User: The target is a peptidase A2 domain-containing protein, possibly just one domain of it, and the binder is a nanobody.

Target sequence: MEFSYRDDKPIVPVFVGEKALIELIGIIDTGADYCTLPSDICEKLSFSKIKDIELNIPGGTLVAPLYQGIITIGRAKKEIEIAGLSLPPRLNIDSLIGRNFFGKFDLHLLGKRRKLIIDF

Starting nanobody: QVQLQESGGGLVQPGGSLRLSCAASGFTFSFYSMYWVRQAPEKGLEWVSTITFYRGRTYYKDSVKGRFTVSRDNAKNTLYLQMNSLKPEDAAQYYCARRNRYDLSAFYRGQGTQVTVSS

In silico complex, binder last:
């Protein structure tokens, strides 16, 4: 599956929930164990909270709720653990897509061609 | 019954401006990210701009960044594209689009509105 870069970044549309009704904008983050979604979206879709977790962030650690939820990117739909986290507004990104989503896929970051390829 | 109707195209000189509108009906407009795409003769569809459902984030193709501004008015179910500093390469049929939630690779789009840039 191929995605063109947006704003010079490997961003992807991220669809959330069983019916994929809510579209967010995510970025592939190979440094993240878990995908993130804003907590208000997780609560709006009634995702089940599993526990609180510690996330390592610039400047320290953050405690965030961990949800069981559904994310779809391209044709890949997965039920996965999702950290509830609102990203800083200046990033212009709603979600980090972590290794628990893409960790079994090959990723190709083609900077010269400004393309992201995910081999599902 | 998703319906999208583009308007506001026309003939303009290089450096000129146009404002495109897209009237939406048949769905809850405010729940969807919206897209502008364009097609020049003999070319495929080209993504131009996105405005998201969540927090109204905006994204632009590099070649239009700083010249084009996407916006929406959820109360009027209307999507806009303000196009400034138009160049001959911007000439195309412009479409507003929404993804099909049952096949996220597919889009609904209208019939489009023509933008012509000539000296």
């Amino acid at each position: 599956m191929e995605f063109s870069y947006r704003d010079d970044k490997p961003i992807v549309p991220v669809f959330v929930g069983e019916k994929a009704l809510i579209e967010l904008i995510g970025i592939i983050d190979t440094g993240a164990d878990y995908c993130t979604l804003p907590s208000d979206i997780c609560e709006k879709l009634s995702f089940s909270k599993i526990k609180d977790i510690e996330l390592n962030i610039p400047g320290g650690t953050l405690v965030a709720p961990l949800y069981q939820g559904i994310i779809t990117i391209g044709r890949a739909k997965k039920e996965i653990e999702i950290a509830g986290l609102s990203l800083p507004p200046r990033l212009n990104i709603d979600s980090l897509i972590g290794r628990n989503f893409f960790g079994k896929f090959d990723l190709h970051l083609l900077g010269k061609r400004r393309k992201l390829i995910i081999d599902f | 019954q998703v319906q999208l109707q583009e308007s506001g195209g026309g003939l303009v000189q290089p450096g000129g401006s146009l404002r495109l509108s897209c009237a939406a009906s048949g769905f809850t407009f405010s729940f969807y990210s919206m897209y502008w795409v364009r097609q020049a003769p003999e070319k495929g569809l080209e993504w131009v701009s996105t405005i998201t459902f969540y927090r109204g984030r905006t994204y632009y193709k590099d070649s239009v960044k700083g010249r084009f501004t996407v916006s929406r008015d959820n109360a009027k179910n209307t999507l806009y594209l303000q196009m400034n500093s138009l160049k001959p390469e911007d000439a195309a049929q412009y479409y507003c689009a929404r993804r099909n939630r049952y096949d996220l690779s597919a889009f609904y789009r209208g019939q489009g509105t023509q933008v012509t840039v000539s000296s």

Where do they meet?

Expert: The site spans target strands bearing Phe15 and Ile22 to Ile25, a helix bearing Asp40 and Ile41, and loops including Asn92 to Asp94. Numbering runs sequentially along each chain, without an antibody scheme. All structures and effects here are computed predictions, and no binding has been measured.

User: The starting design is our baseline. Its CDR2 residue Arg57 lies against target Asn92, Ile93 and Asp94, hydrogen-bonding to the Ile93 backbone and forming a salt bridge with Asp94. True or false: the R57L variant binds less tightly.

Expert: True, it is predicted to bind less tightly. No reliable pose emerges, so its contacts are unknown. Leucine may offer too little in exchange for arginine's reach and polar bonds.

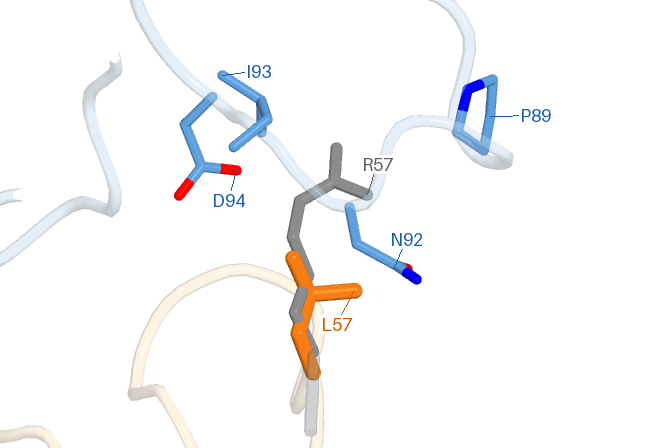
R57L beside target Pro89, Asn92, Ile93 and Asp94, with the old side chain gray, the new one orange and target residues blue. Each close-up shows one of several predicted models, with close polar atoms joined by dashes; only those that persist from model to model count as bonds in the text.

User: Binder Phe53 in CDR2 touches target Ile22, and Arg101 in CDR3 touches target Leu21. Would F53W+R101S bind better or worse than the baseline?

Expert: Worse, in the prediction, with no dependable placement. One side chain grows while the other shrinks, and their effects cannot be separated.

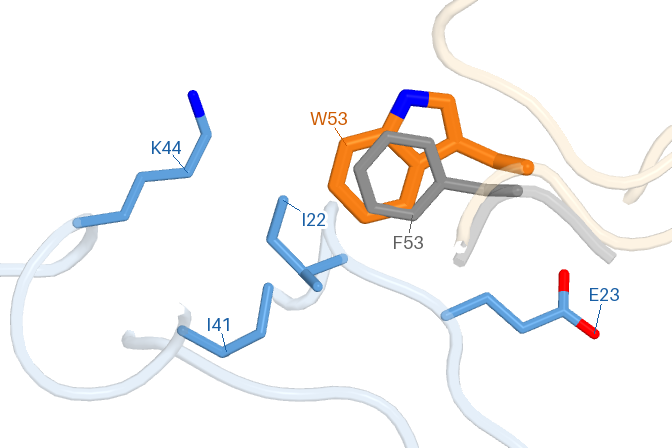
F53W with target Ile22, Glu23, Ile41 and Lys44.

User: Ser33 in CDR1 rests against target Glu23. What happens when the binder carries S33Y?

Expert: Predicted binding deteriorates. The docking becomes uncertain, perhaps because a tyrosine ring crowds a space that accommodates serine.

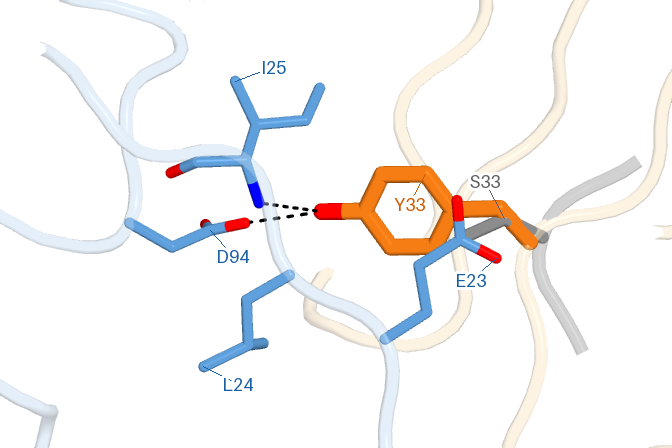
S33Y with target Glu23, Leu24, Ile25 and Asp94.

User: Tyr35 in CDR1 touches and hydrogen-bonds to target Glu23. Is Y35M a favourable substitution?

Expert: No, it is modelled as unfavourable, and no clear pose results. Methionine has no hydroxyl to offer the carboxylate, which plausibly explains the loss.

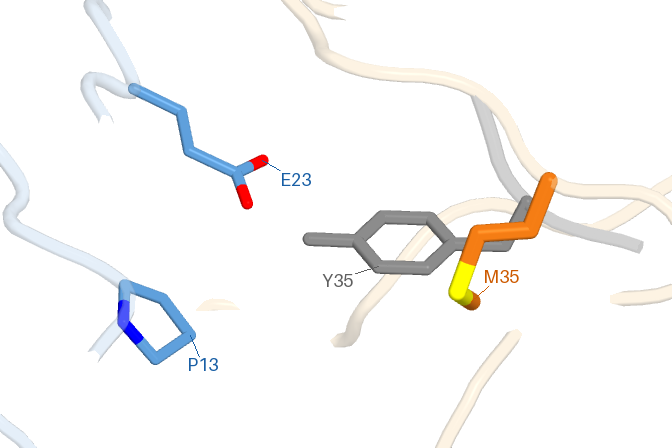
Y35M with target Pro13 and Glu23.

User: Does F53V, which replaces the binder's ring against target Ile22, impair binding?

Expert: No, predicted binding is about the same, and the baseline stays. Val53 only grazes target Ile22 and Glu23. Binder Phe31 and Tyr32 gain contacts, including a backbone hydrogen bond from Phe31 to target Glu23, while binder Arg57, Arg99 and Leu104 lose some packing. These shifts may cancel out.

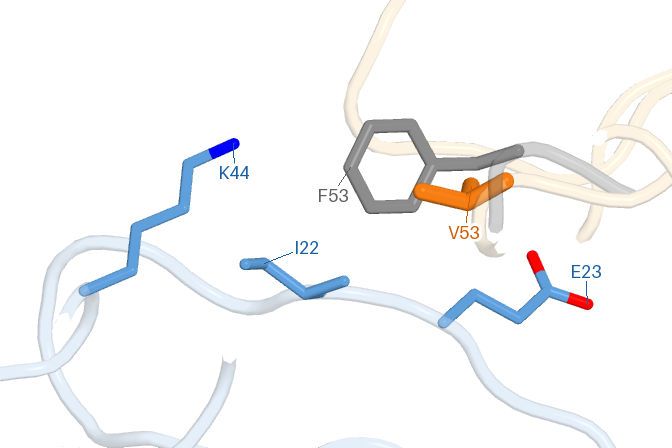
F53V with target Ile22, Glu23 and Lys44.

User: R57K keeps the positive charge that pairs with target Asp94. True or false: this variant binds less tightly than the baseline.

Expert: True, weaker binding is expected, and the pose is unresolved. Charge alone seems insufficient, possibly because lysine lacks arginine's flat end group for lying against the target loop.

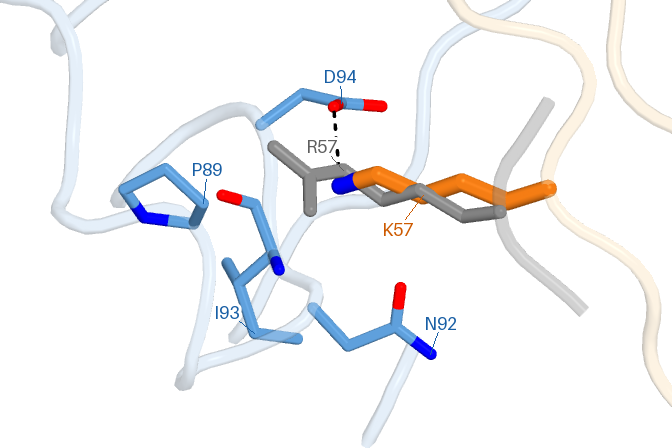
R57K with target Pro89, Asn92, Ile93 and Asp94.

User: In CDR2, Tyr54 contacts target Leu24, Pro38, Asp40, Ile41 and Asp94, hydrogen-bonding to Asp40. Binder Thr58 only brushes target Asp7 and Asn92. Would Y54H+T58N bind better or worse?

Expert: Worse, by prediction, with no trustworthy pose. Losing the well-embedded tyrosine is a likely cause, but this pair does not isolate it.

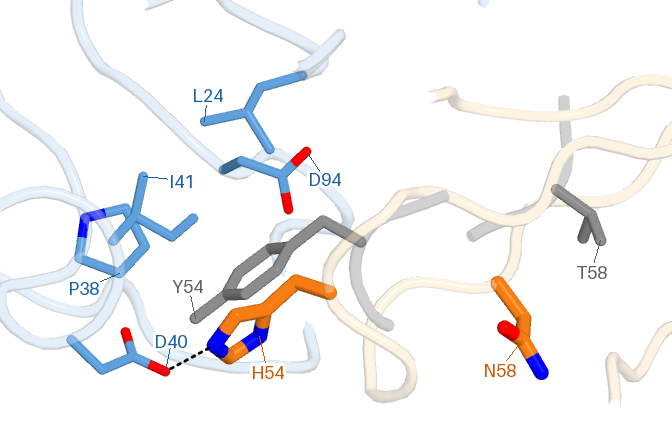
Y54H+T58N with target Leu24, Pro38, Asp40, Ile41 and Asp94.

User: What happens with R101L, where the binder's arginine leans on target Leu21?

Expert: Predicted binding stays level, so the substitution is not kept. Leucine still meets target Leu21, while binder Arg57 loses its packing against target Ile93. Position 101 may depend more on nonpolar contact than on charge.

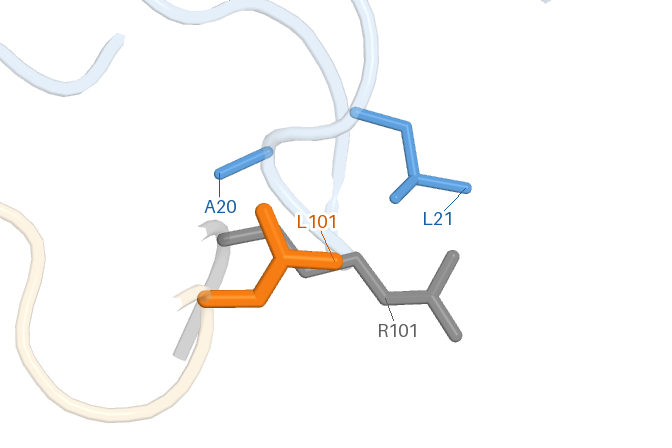
R101L with target Ala20 and Leu21.

User: Arg99 in CDR3 lies against target Phe15 and forms a salt bridge with Glu23. Is R99G+R101Y, which also changes the residue touching target Leu21, favourable?

Expert: No, the computed effect is unfavourable, and the placement is doubtful. Glycine removes the salt bridge and may loosen CDR3, though the tyrosine could contribute too.

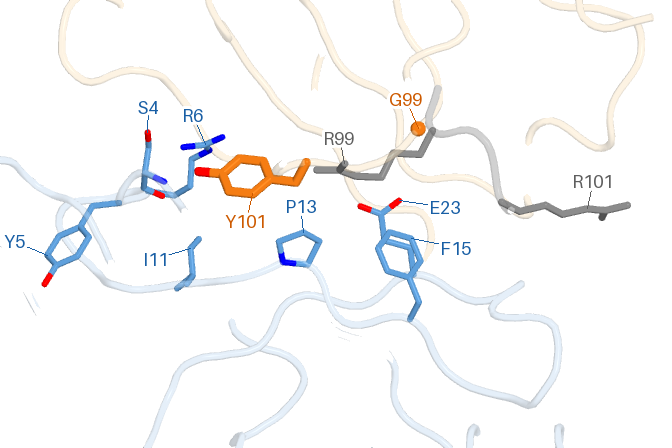
R99G+R101Y laid onto the baseline pose, near target Arg6, Ile11, Pro13, Phe15 and Glu23.

User: Does F53A+R99I impair binding? It replaces the ring on target Ile22 and the arginine on target Phe15 and Glu23.

Expert: Yes, modelled binding is impaired, with no settled pose. Since valine is tolerated at binder position 53, the lost salt bridge is the stronger suspect, although alanine is smaller still.

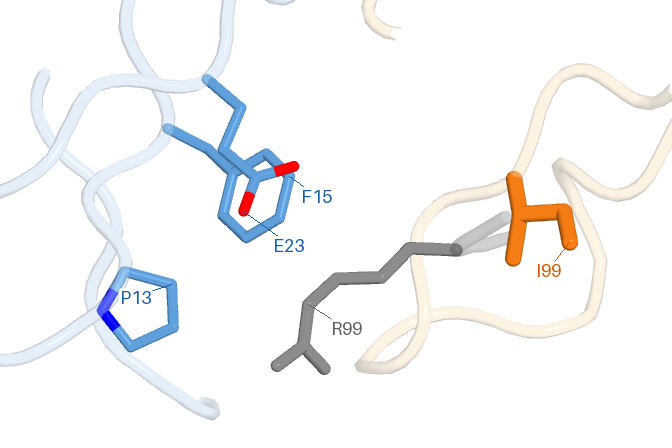
R99I with target Pro13, Phe15 and Glu23.

User: Y54R replaces the tyrosine hydrogen-bonded to target Asp40. True or false: this variant binds less tightly.

Expert: True, according to the prediction, which finds no convincing pose. Arginine could in principle pair with the aspartate, but it probably fits target Leu24, Pro38 and Ile41 less well than a rigid ring.

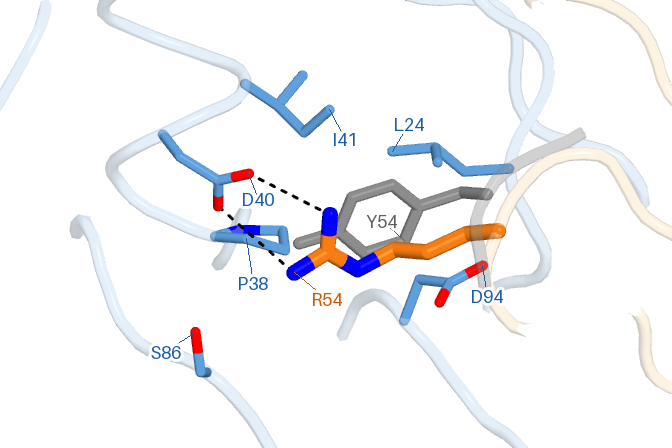
Y54R with target Leu24, Pro38, Asp40, Ile41 and Asp94.

User: Would S33N, changing the serine against target Glu23, bind better or worse?

Expert: Neither; predicted binding is about the same, and serine stays. Asn33 adds a hydrogen bond to target Glu23, and binder Arg57 adds one to the target's Pro89 backbone. Lost packing against target Asp94 and Thr72 may offset them.

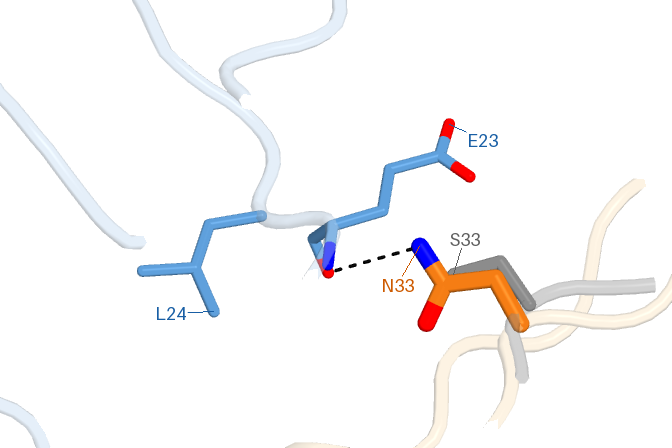
S33N with target Glu23 and Leu24.

User: Arg55 in CDR2 hardly reaches target Ser86 and Leu87. What happens with R55I?

Expert: Binding is expected to deteriorate, and the pose is unreliable. Those faint contacts do not explain it, though a positive charge near target Asp94 might matter.

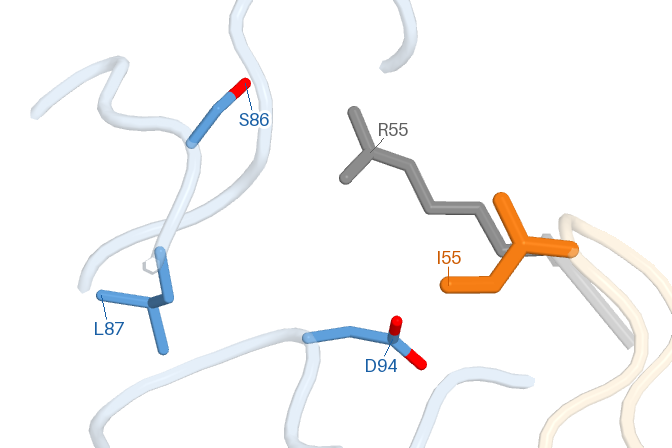
R55I laid onto the baseline pose, near target Ser86, Leu87 and Asp94.

User: Leu104 in CDR3 sits against target Phe15 and Thr72. Is L104Y favourable?

Expert: No, it is predicted to be unfavourable, leaving no well-defined complex. Tyrosine may be too long or too polar for this spot.

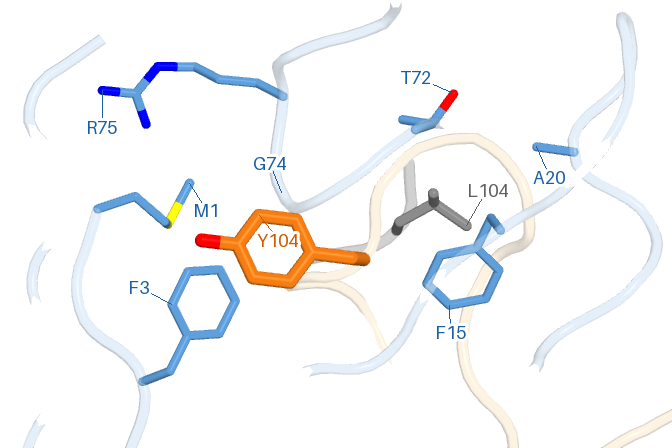
L104Y laid onto the baseline pose, near target Met1, Phe3, Phe15, Thr72 and Gly74.

User: Does Y54I impair binding? It replaces the ring among target Leu24, Pro38, Asp40 and Ile41.

Expert: Yes, computed binding suffers, with no firm pose. Hydrophobicity alone appears inadequate, as isoleucine has neither tyrosine's reach nor its hydroxyl for target Asp40.

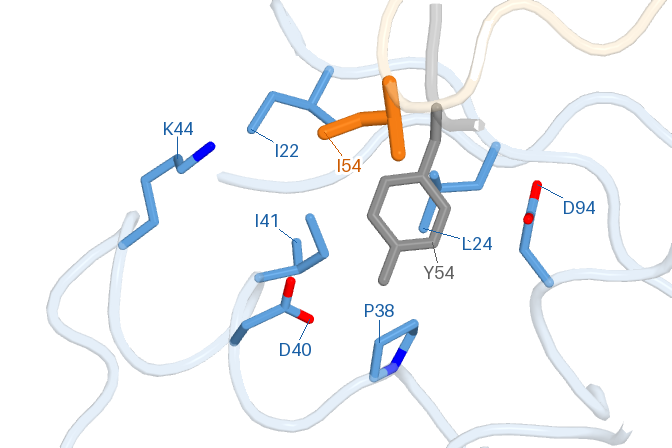
Y54I with target Leu24, Pro38, Asp40, Ile41 and Asp94.

User: R99I alone replaces the arginine contacting target Phe15 and Glu23. True or false: it binds less tightly.

Expert: True, predicted binding weakens even with binder Phe53 intact. The placement is uncertain, but the result supports a role for the salt bridge to target Glu23.

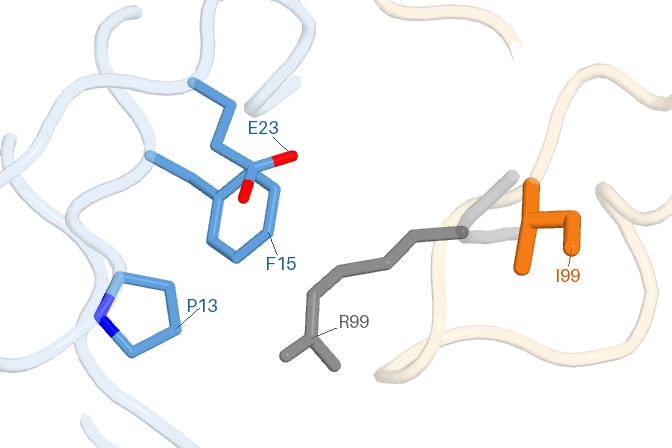
R99I with target Pro13, Phe15 and Glu23.

User: R57F replaces the arginine that touches target Asn92 and bonds to Ile93 and Asp94. Would it bind better or worse than the baseline, still the starting design?

Expert: Better, in the prediction, and it becomes the baseline. Phe57 lies against target Pro89, Asn92 and Ile93. Binder Phe31 gains a backbone hydrogen bond to target Glu23 and contact with Lys44, and binder Tyr32 reaches target Phe15. Binder Tyr59 loses target Ile25, and binder Asp62 loses its salt bridge to target Arg114. Given the leucine and lysine results, a broad, flat surface probably suits this patch more than charge or hydrophobicity alone.

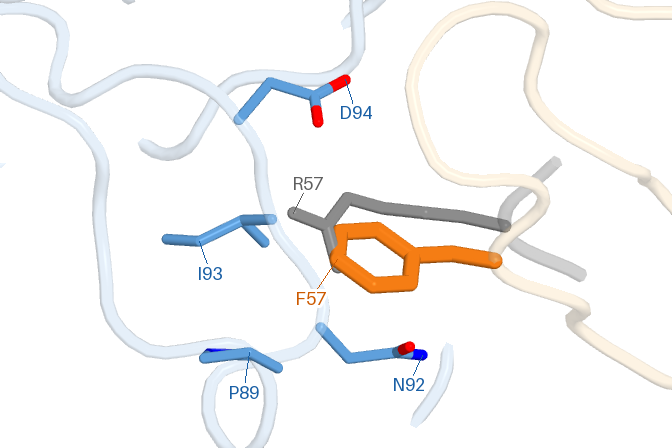
R57F with target Pro89, Asn92, Ile93 and Asp94.

User: In this baseline, binder Arg101 touches target Phe15 and Leu21. What happens on adding R101M?

Expert: Predicted binding improves, and the substitution is carried forward. Met101 keeps both contacts and adds target Thr72, while binder Leu104 loses target Ile73. A flexible, uncharged chain probably settles more easily into this largely nonpolar patch.

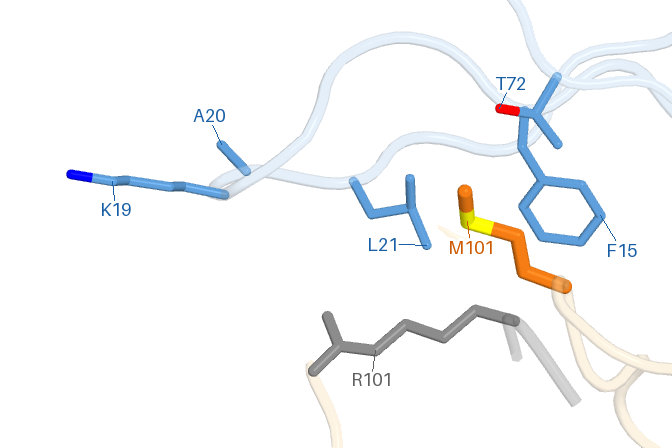
R101M with target Phe15, Lys19, Ala20, Leu21 and Thr72.

User: Binder Phe53 now touches target Ile22, Leu24 and Ile41, while Ser105 in CDR3 has no consistent target contact. Is F53W+S105Y favourable?

Expert: Yes, the predicted gain is large, and both join the baseline. Trp53 rests on target Ile22 and Ile41 and hydrogen-bonds to the Glu23 backbone. Tyr105 reaches target Met1 and Gly74, hydrogen-bonding to the Gly74 backbone. Binder Arg99 regains its salt bridge to target Glu23, while binder Phe31 loses its contacts with target Ile22, Glu23 and Lys44.

Each new ring combines packing with a hydrogen bond, so either or both could drive the gain. The earlier loss with F53W+R101S may reflect the serine or the different baseline.

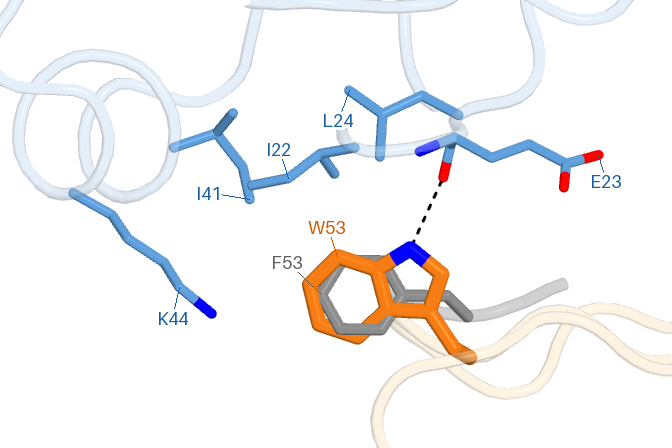
F53W with target Ile22, Glu23, Leu24, Ile41 and Lys44.

User: Which design is best overall?

Expert: The one carrying F53W+R57F+R101M+S105Y, which has a confidently modelled interface and is predicted to bind far better than the start.

Its sequence: QVQLQESGGGLVQPGGSLRLSCAASGFTFSFYSMYWVRQAPEKGLEWVSTITWYRGFTYYKDSVKGRFTVSRDNAKNTLYLQMNSLKPEDAAQYYCARRNMYDLYAFYRGQGTQVTVSS

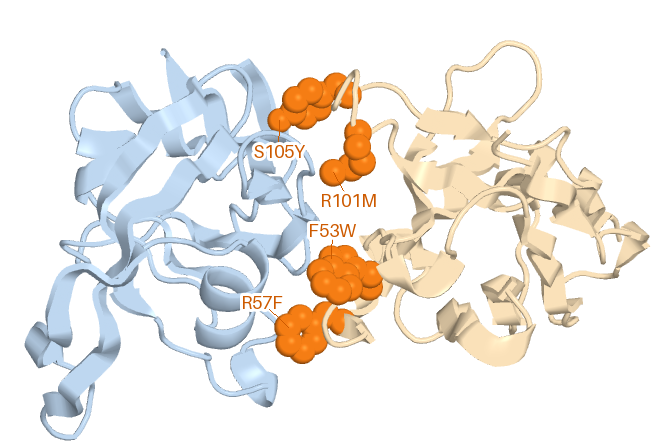
The whole final complex, with the target pale blue, the binder pale orange and the side chains of F53W+R57F+R101M+S105Y as orange spheres.

User: What does this target want from a binder?

Expert: The predictions favour an aromatic CDR2. Tyr54 fits among target Leu24, Pro38 and Ile41 while bonding to Asp40, and Phe57 covers target Pro89 and Asn92 to Asp94. Binder Tyr59, never varied, also grips the target's Asn92 backbone.

They also favour polar partners for the target's acidic residues: binder Tyr35 and Arg99 for Glu23, and binder Arg55, which pairs with Asp94 in the final model. In CDR3, nonpolar Met101 and Leu104 suit target Phe15 and Leu21. Binder Trp53 and Tyr105, favoured as a pair, add rings that bond to the target's backbone.

The predictions argue against replacing binder Tyr35, Tyr54, Arg55 or Arg99 with the residues tried, against tyrosine at 33 or 104, and against leucine or lysine at 57. Added bulk appears useful only where its shape matches the surface and the target's acidic groups keep a partner.